Mutating a nanobody against a Marinobacter carrier domain

The nanobody covered a largely hydrophobic helical face of a carrier domain-containing protein from Marinobacter, flanked by loops with polar and acidic side chains. Nothing was measured experimentally; all structures and binding effects were computational predictions.

Target sequence: MSSATATRDAIEAVIRSHLPNARLSAFSATARLNADLAIDSIMLLQLIVHLELEHGLRIPEEALLSHQLETIEDLEALLVATGNPEVSL

Starting nanobody: QVQLQESGGGLVQAGGSLRLSCAASERTISNYDMGWFRQGPGKEREFAAAIRASDGSTYYADSVKGRFTISRDNDKNTVYLQMNSLKPDDTAVYYCAAASLYYDYYSGRDYFKDYWGQGTQVTVSS

Predicted structure:
């Protein structure tokens, strides 16, 4: 079993715990959120919420507006440790 | 830009019912997936219910399934959460959210947007 980043591990943990309809068996760095993992917009919203609350990881609003979000590694690259309360929820 | 405003929260006895409303302004919500999340005292925010824009299908957290019903009225630009058989554990601030995952034809990639209301308090007494 290859090692993964702490951020990628957190993403996988949230999918396992909160998104039972996702195709977690297809999880990998290059897996597409929708096409491979069956994660839709509501499921992605759940994922984003629980990453912040359970793991202290969030996506700055500016990053969402300016970056494409297709794969697990795309999501991983946009997540930062919690410290910007004005740009969240 | 979508602004969401929840209403309909309050104090209710266990076994009772409440209907929450989430009115949107500045844009129609007909193209957005809509959902309700909640955060109870000393708990993390959790998903409660959602309704999809494309086909109106609904999805519920196990903790509320069979008791809560989400619905949408596009003419009033409003989403509702009918909460029946309320329990003290349902006590929470309830947040309305709107989300979409846009496919951009020219880039060939998906983009994500989300919007949140400020929340409405529901308190269920024993």
């Amino acid at each position: 079993m290859s090692s993964a980043t702490a951020t990628r591990d957190a993403i996988e943990a949230v999918i396992r715990s909160h998104l039972p309809n996702a195709r977690l068996s297809a999880f990998s760095a290059t897996a597409r959120l929708n096409a491979d993992l069956a994660i839709d917009s509501i499921m992605l919203l759940q994922l984003i919420v629980h990453l912040e609350l359970e793991h202290g990881l969030r996506i700055p609003e500016e990053a969402l507006l300016s970056h494409q979000l297709e794969t697990i590694e795309d999501l991983e690259a946009l997540l930062v440790a919690t410290g910007n309360p004005e740009v969240s929820l | 830009q979508v602004q969401l405003q929840e209403s309909g929260g309050g104090l209710v006895q266990a076994g009772g019912s409440l209907r929450l409303s989430c009115a949107a302004s500045e844009r129609t919500i007909s193209n957005y997936d809509m959902g309700w999340f909640r955060q109870g005292p000393g708990k993390e925010r959790e998903f409660a219910a959602a309704i999809r824009a494309s086909d109106g299908s609904t999805y519920y957290a196990d903790s509320v399934k069979g008791r809560f019903t989400i619905s949408r009225d596009n003419d009033k630009n409003t989403v509702y959460l009918q909460m029946n058989s309320l329990k003290p554990d349902d006590t929470a601030v309830y947040y309305c959210a709107a989300a979409s995952l846009y496919y951009d034809y020219y880039s060939g990639r998906d983009y994500f947007k989300d919007y949140w209301g400020q929340g409405t308090q529901v308190t269920v007494s024993s």

Numbering runs sequentially along each chain, not by an antibody scheme. Mutated residues are always the binder's, and the residues they touch are the target's. Each step began from the best design so far, the parent.

1. The first step changed tyrosine 59 to arginine and phenylalanine 112 to serine. Tyr59 in CDR2 grazed the target's Gln46, while Phe112 in CDR3 packed against Ser41, Leu44, Leu45, Ile48 and Leu64. The mutations were predicted to destabilize the complex. No reliable pose emerged, but serine probably left that hydrophobic patch unfilled.

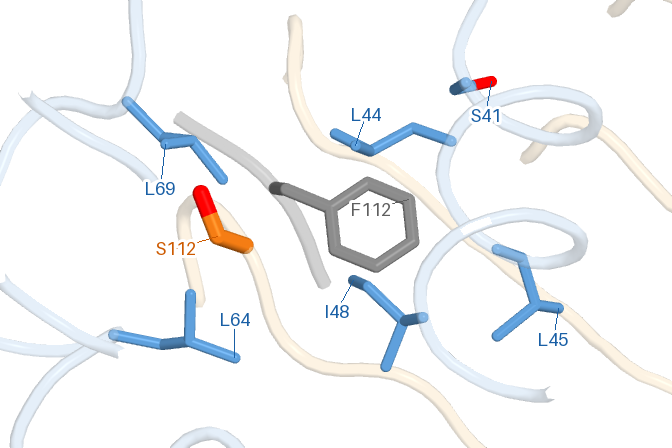
Phenylalanine 112 to serine near target Leu44, Leu45 and Ile48, with the old side chain gray, the new one orange and target residues blue. Throughout, dashed lines are the polar contacts of just the one model drawn; some don't hold up in repeat predictions, and the text doesn't count them.

2. Tyrosine 59 to phenylalanine came with tyrosine 111 to phenylalanine. Tyr59 brushed Gln46, and Tyr111 in CDR3 packed against and hydrogen-bonded to Gln68. Predicted affinity fell relative to the parent. The pose was uncertain, though losing the hydroxyls may have cost polar contacts.

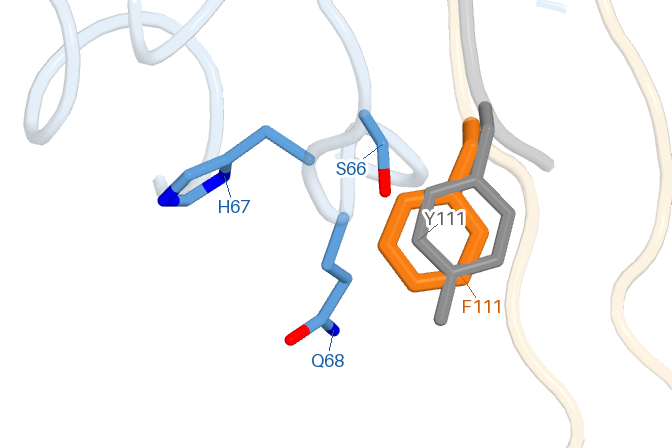
Tyrosine 111 to phenylalanine beside target Ser66, His67 and Gln68.

3. Next came aspartate 33 to tyrosine and phenylalanine 112 to methionine. Asp33 in CDR1 hydrogen-bonded to Ser41 and touched Ile42; Phe112 occupied the leucine-rich patch. Computationally, the variant bound far less favorably than the parent. Without a dependable pose, either a crowding tyrosine or a flexible substitute for the flat ring could have been responsible.

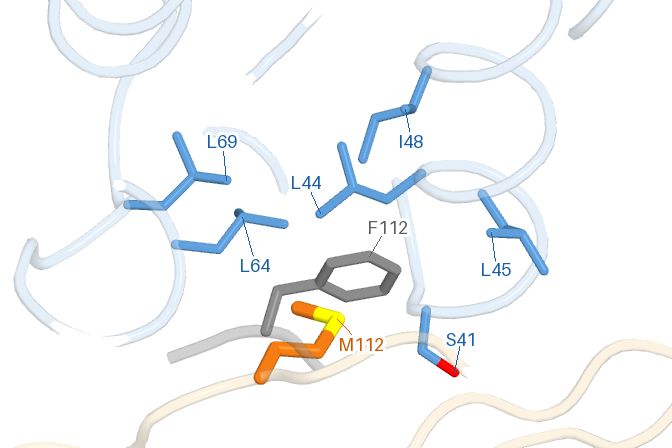
Phenylalanine 112 to methionine, overlaid on the parent's pose, near target Leu44, Leu45 and Ile48.

4. Tyrosine 111 to arginine and phenylalanine 112 to asparagine replaced the rings touching Gln68 and the hydrophobic patch. The modelled complex was strongly destabilized. Its geometry was unclear, but a polar amide was presumably a poor partner for leucines.

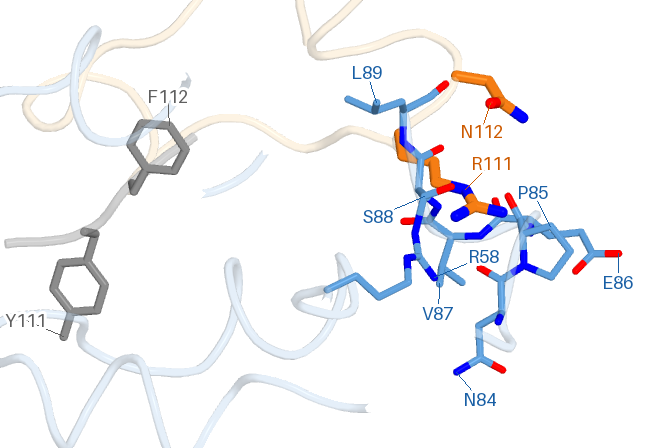
Tyrosine 111 to arginine and phenylalanine 112 to asparagine, overlaid on the parent's pose, with target Arg58 and Asn84 through Leu89.

5. In CDR3, serine 100 to valine accompanied leucine 101 to methionine. Ser100 skimmed Ser41, and Leu101 packed against it. Predicted affinity rose, and this variant became the parent. Val100 still made little contact, while Met101 kept Ser41 and reached Leu44, although the binder's Asp110 lost a backbone hydrogen bond to target Leu69. Methionine's longer reach may have helped, but neither mutation was tried alone.

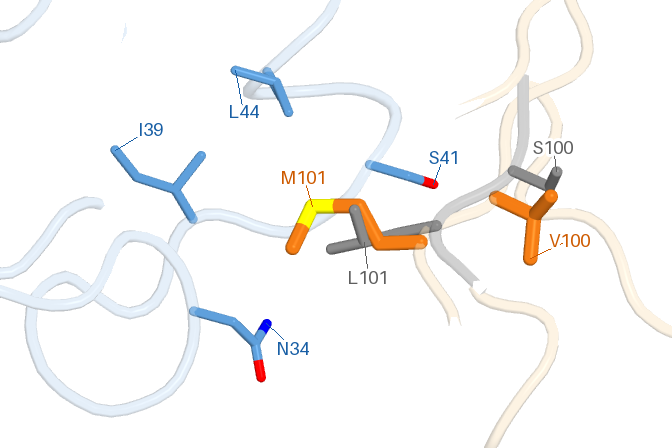
Serine 100 to valine and leucine 101 to methionine near target Asn34, Ser41 and Leu44.

6. Alanine 53 to serine was paired with lysine 113 to tyrosine. Ala53 in CDR2 had no consistent contact, and Lys113 in CDR3 just reached Leu65. The variant was computed to bind much less favorably than the parent. It had no trustworthy pose, and such sparse original contacts did not explain the loss.

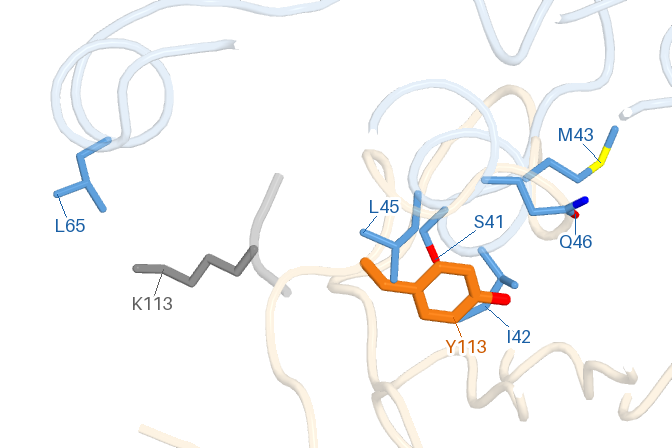
Lysine 113 to tyrosine, overlaid on the parent's pose, with target Leu45, Gln46 and Leu65.

7. This step made phenylalanine 112 to tyrosine and aspartate 114 to threonine. Phe112 sat in its patch, and Asp114 in CDR3 lay against Leu45. The pair destabilized the predicted complex. Placement was uncertain, but burying a hydroxyl among leucines may have been costly.

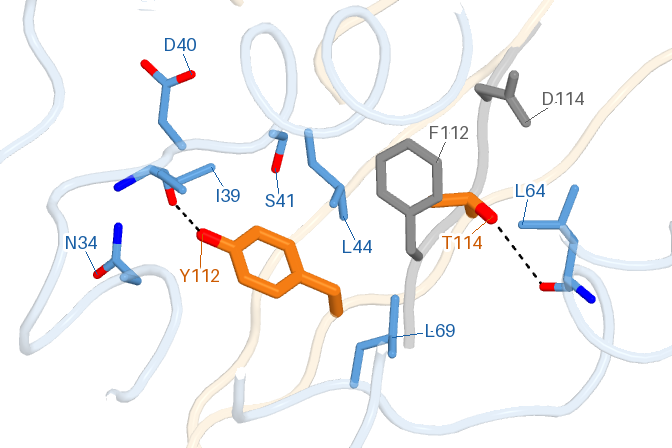
Phenylalanine 112 to tyrosine and aspartate 114 to threonine, with target Ser41, Leu44 and Leu64.

8. Tyrosine 111 to phenylalanine and phenylalanine 112 to serine were now combined. In this parent Tyr111 only grazed Leu65, while Phe112 retained its packing. Predicted affinity fell sharply. No clear pose formed, and emptying the patch seemed the likelier cause.

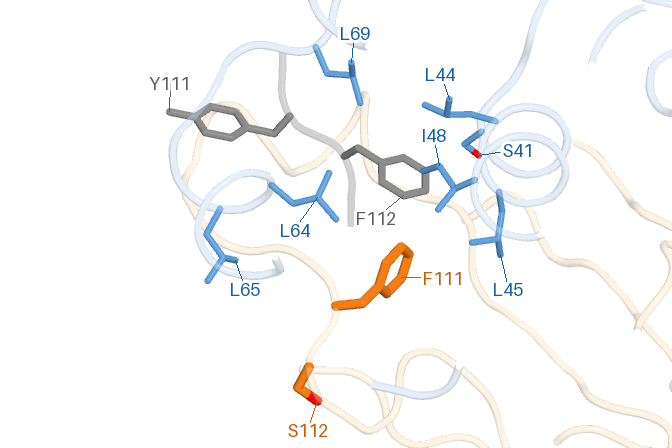
Tyrosine 111 to phenylalanine and phenylalanine 112 to serine, overlaid on the parent's pose, near target Leu45, Leu64 and Leu65.

9. Glycine 35 to arginine went in with aspartate 110 to asparagine. Gly35 in CDR1 lightly touched Ile42, and Asp110 in CDR3 sat near the like-charged Glu70. Computationally, binding was far less favorable than the parent's. The pose was unresolved; asparagine should have eased repulsion, but arginine may not have fitted in glycine's space.

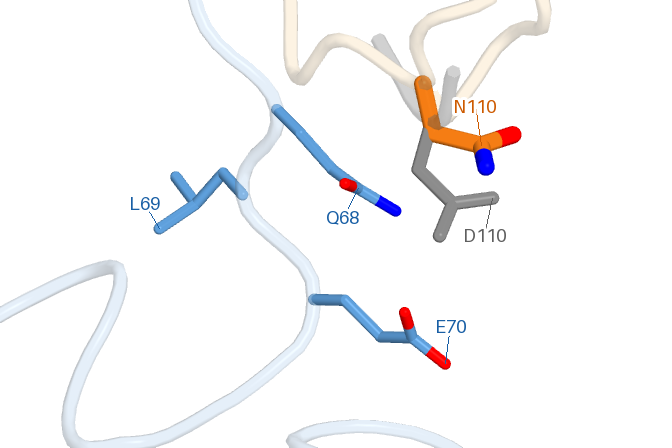
Aspartate 110 to asparagine, overlaid on the parent's pose, beside target Gln68, Leu69 and Glu70.

10. Arginine 52 to histidine joined phenylalanine 112 to alanine. Arg52 in CDR2 formed a salt bridge with Asp40, and Phe112 covered the leucines. The complex was predicted to be greatly destabilized. No credible pose remained, plausibly because both charge pairing and hydrophobic bulk were removed.

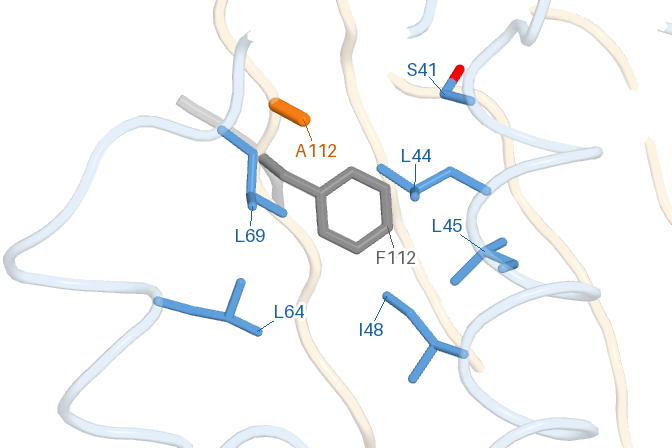
Phenylalanine 112 to alanine near target Leu44, Leu45, Ile48 and Leu64.

11. Tyrosine 59 to histidine came with alanine 99 to serine. Tyr59 now hydrogen-bonded to Asp40 and packed against it and Met43. Ala99 in CDR3 touched Ser41 and made a backbone hydrogen bond to it. Predicted affinity fell. Ser99 added a hydrogen bond to Ser41, and the binder's Arg109 and Tyr111 gained contact with Gln68. However, His59 lost steady contact, Met101 left Leu44 and Phe112 left Ile48. The lost contacts apparently outweighed the gains.

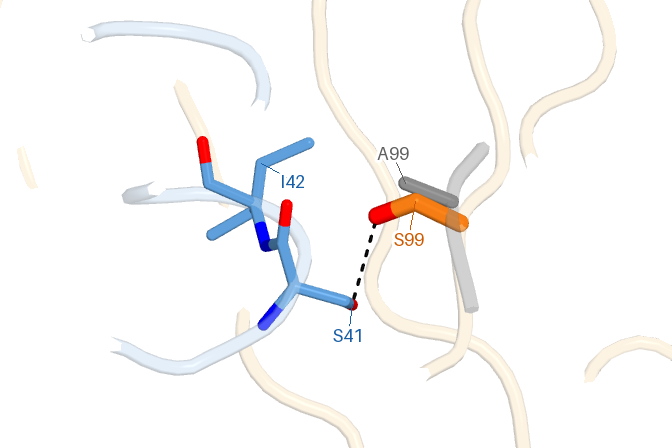
Alanine 99 to serine beside target Ser41 and Ile42.

12. Glycine 35 to tyrosine and valine 100 to glutamine enlarged residues that grazed Ile42 and Ser41, respectively. The variant was modelled as binding far less favorably than the parent. Its pose was doubtful, but a lack of room at position 35 would fit both this result and step 9.

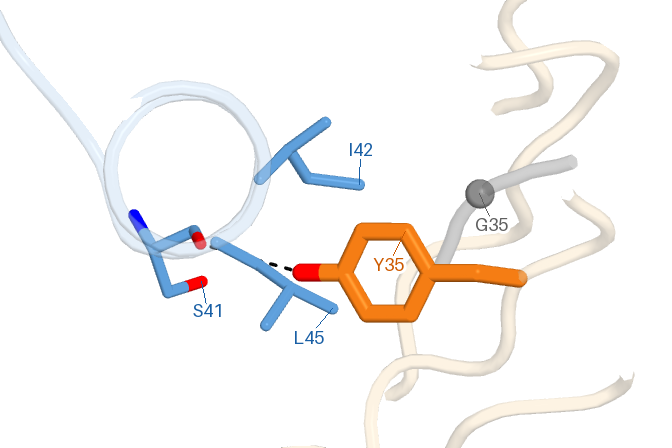
Glycine 35 to tyrosine near target Ser41, Ile42 and Leu45.

13. Arginine 52 to lysine was combined with aspartate 110 to tyrosine. Arg52 paired with Asp40, while Asp110 lay close to Glu70. The predicted complex was greatly stabilized, making this the new parent. Lys52 only brushed Asp40, but Tyr110 packed against Glu70 and restored the backbone hydrogen bond to Leu69. The binder's Met101 also gained Asn34 and Asp40, and its Arg109 packed against Gln68. Trading repulsion for packing was a plausible cause, though the lysine's share was unknown.

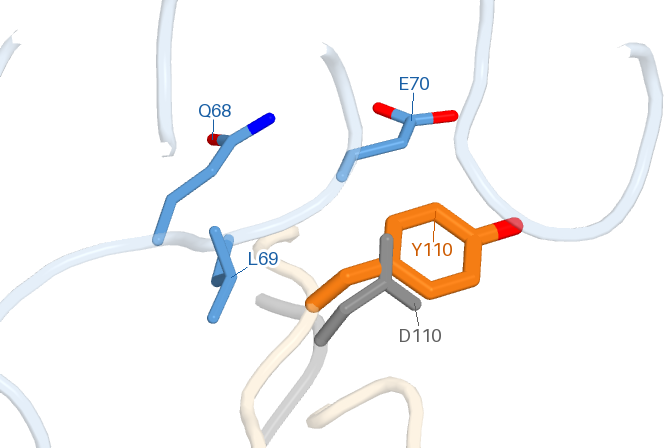
Aspartate 110 to tyrosine beside target Gln68, Leu69 and Glu70.

14. Glycine 35 to arginine returned, with methionine 101 to serine. Gly35 skimmed Ile42, and Met101 lay against Asn34, Asp40 and Leu44. Predicted affinity dropped steeply. There was no reliable pose, but crowding at 35 and a shorter reach at 101 could both have contributed.

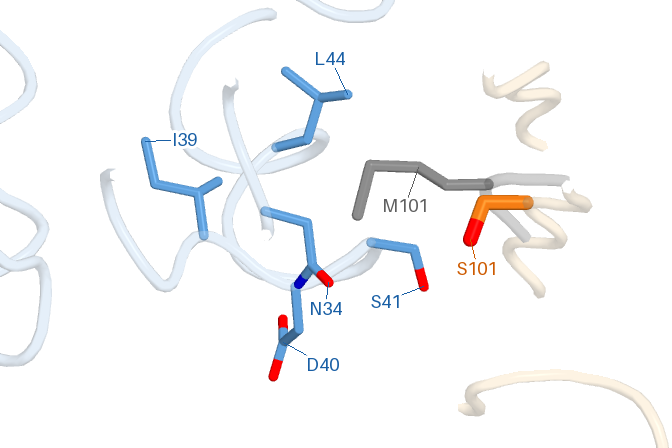
Methionine 101 to serine, overlaid on the parent's pose, near target Asn34, Asp40 and Leu44.

15. Alanine 53 to serine was tried with aspartate 114 to serine. Ala53 had no lasting contact, and Asp114 rested on Leu45. Computationally, the variant bound more favorably than the parent and replaced it. Ser53 stayed uninvolved and Ser114 still touched Leu45, so the contacts did not explain the gain. Removing a charge beside a leucine may have helped. The result also pointed to Tyr113 as the trouble in step 6, although the parents differed.

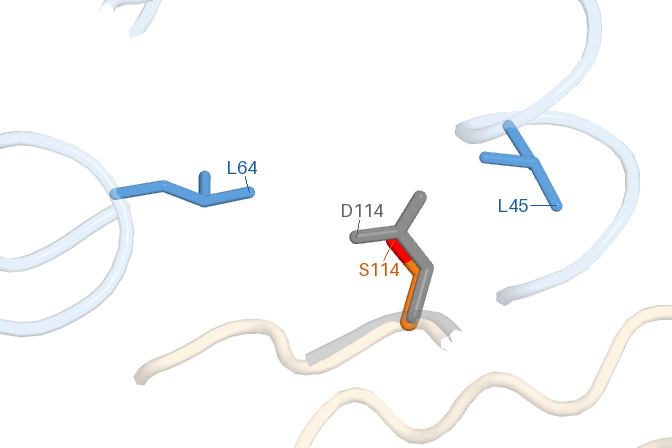
Aspartate 114 to serine near target Leu45 and Leu64.

16. Alanine 99 to leucine accompanied tyrosine 110 to arginine. Ala99 packed against Ser41, while Tyr110 touched Glu70 and bonded to the Leu69 backbone. The modelled complex was severely destabilized, with no settled pose. Arginine could in principle pair with Glu70, but the ring's packing was gone and leucine may have crowded Ser41.

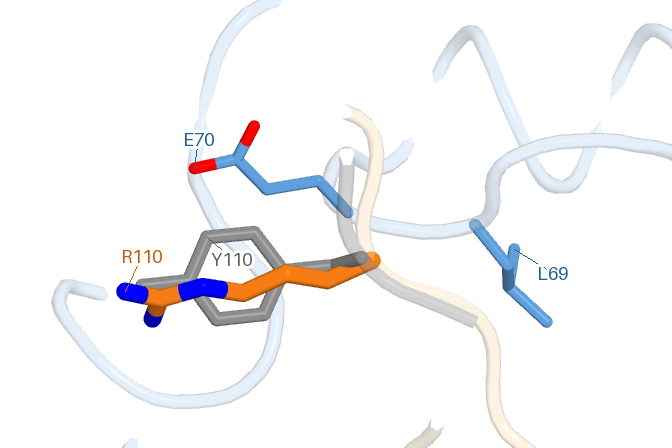
Tyrosine 110 to arginine, overlaid on the parent's pose, beside target Leu69 and Glu70.

17. Phenylalanine 112 to aspartate came with serine 114 to threonine. Phe112 filled the hydrophobic patch, and Ser114 touched Leu45. Predicted affinity fell far below the parent's. The pose was uncertain, but burying a carboxylate among leucines was probably expensive.

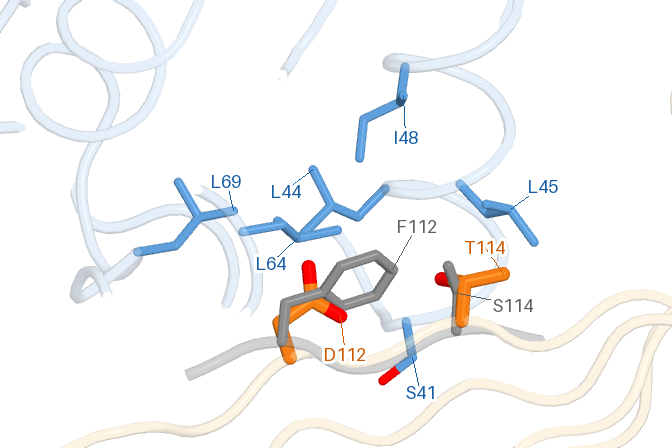
Phenylalanine 112 to aspartate and serine 114 to threonine, overlaid on the parent's pose, near target Leu44, Leu45 and Ile48.

The best design came from step 15 and carried Lys52, Ser53, Val100, Met101, Tyr110 and Ser114. Its interface was confidently modelled, and it was predicted to bind far better than the start.

Final nanobody: QVQLQESGGGLVQAGGSLRLSCAASERTISNYDMGWFRQGPGKEREFAAAIKSSDGSTYYADSVKGRFTISRDNDKNTVYLQMNSLKPDDTAVYYCAAAVMYYDYYSGRYYFKSYWGQGTQVTVSS

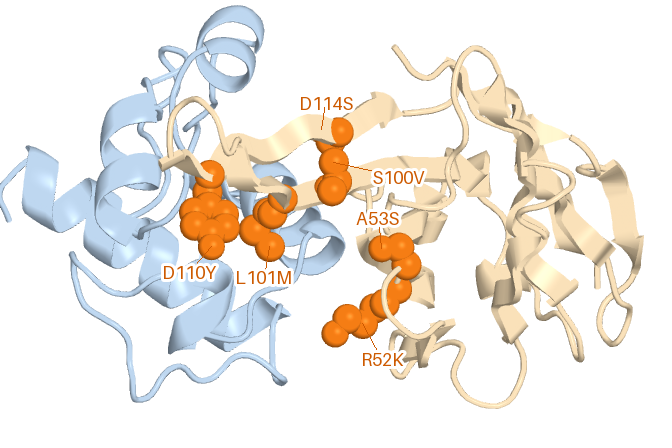
The final complex, with the target pale blue, the binder pale orange and side chains that differ from the start as orange spheres.

The predictions favored a hydrophobic core, with binder Phe112 against target Leu44, Leu45, Ile48 and Leu64. Every variant replacing it fared worse, though each carried a second mutation. The framework's Phe37, Phe47 and Trp116, never varied, covered target Ile42, Leu45, Gln46 and Val49.

Around that core, the favored binder had a long, flexible Met101 reaching target Asn34, Asp40 and Leu44, Tyr59 hydrogen-bonding to Asp40, and an aromatic Tyr110 against Glu70 with its backbone bonded to Leu69. Its Arg109 and Tyr111 lay against Gln68, a small neutral residue at 114 sat beside Leu45, and position 52 did not need its salt bridge. With the caution that mutations always came in pairs, the predictions argued against bulk at binder positions 35 and 99, an acid facing Glu70, and anything small, polar or charged at 112.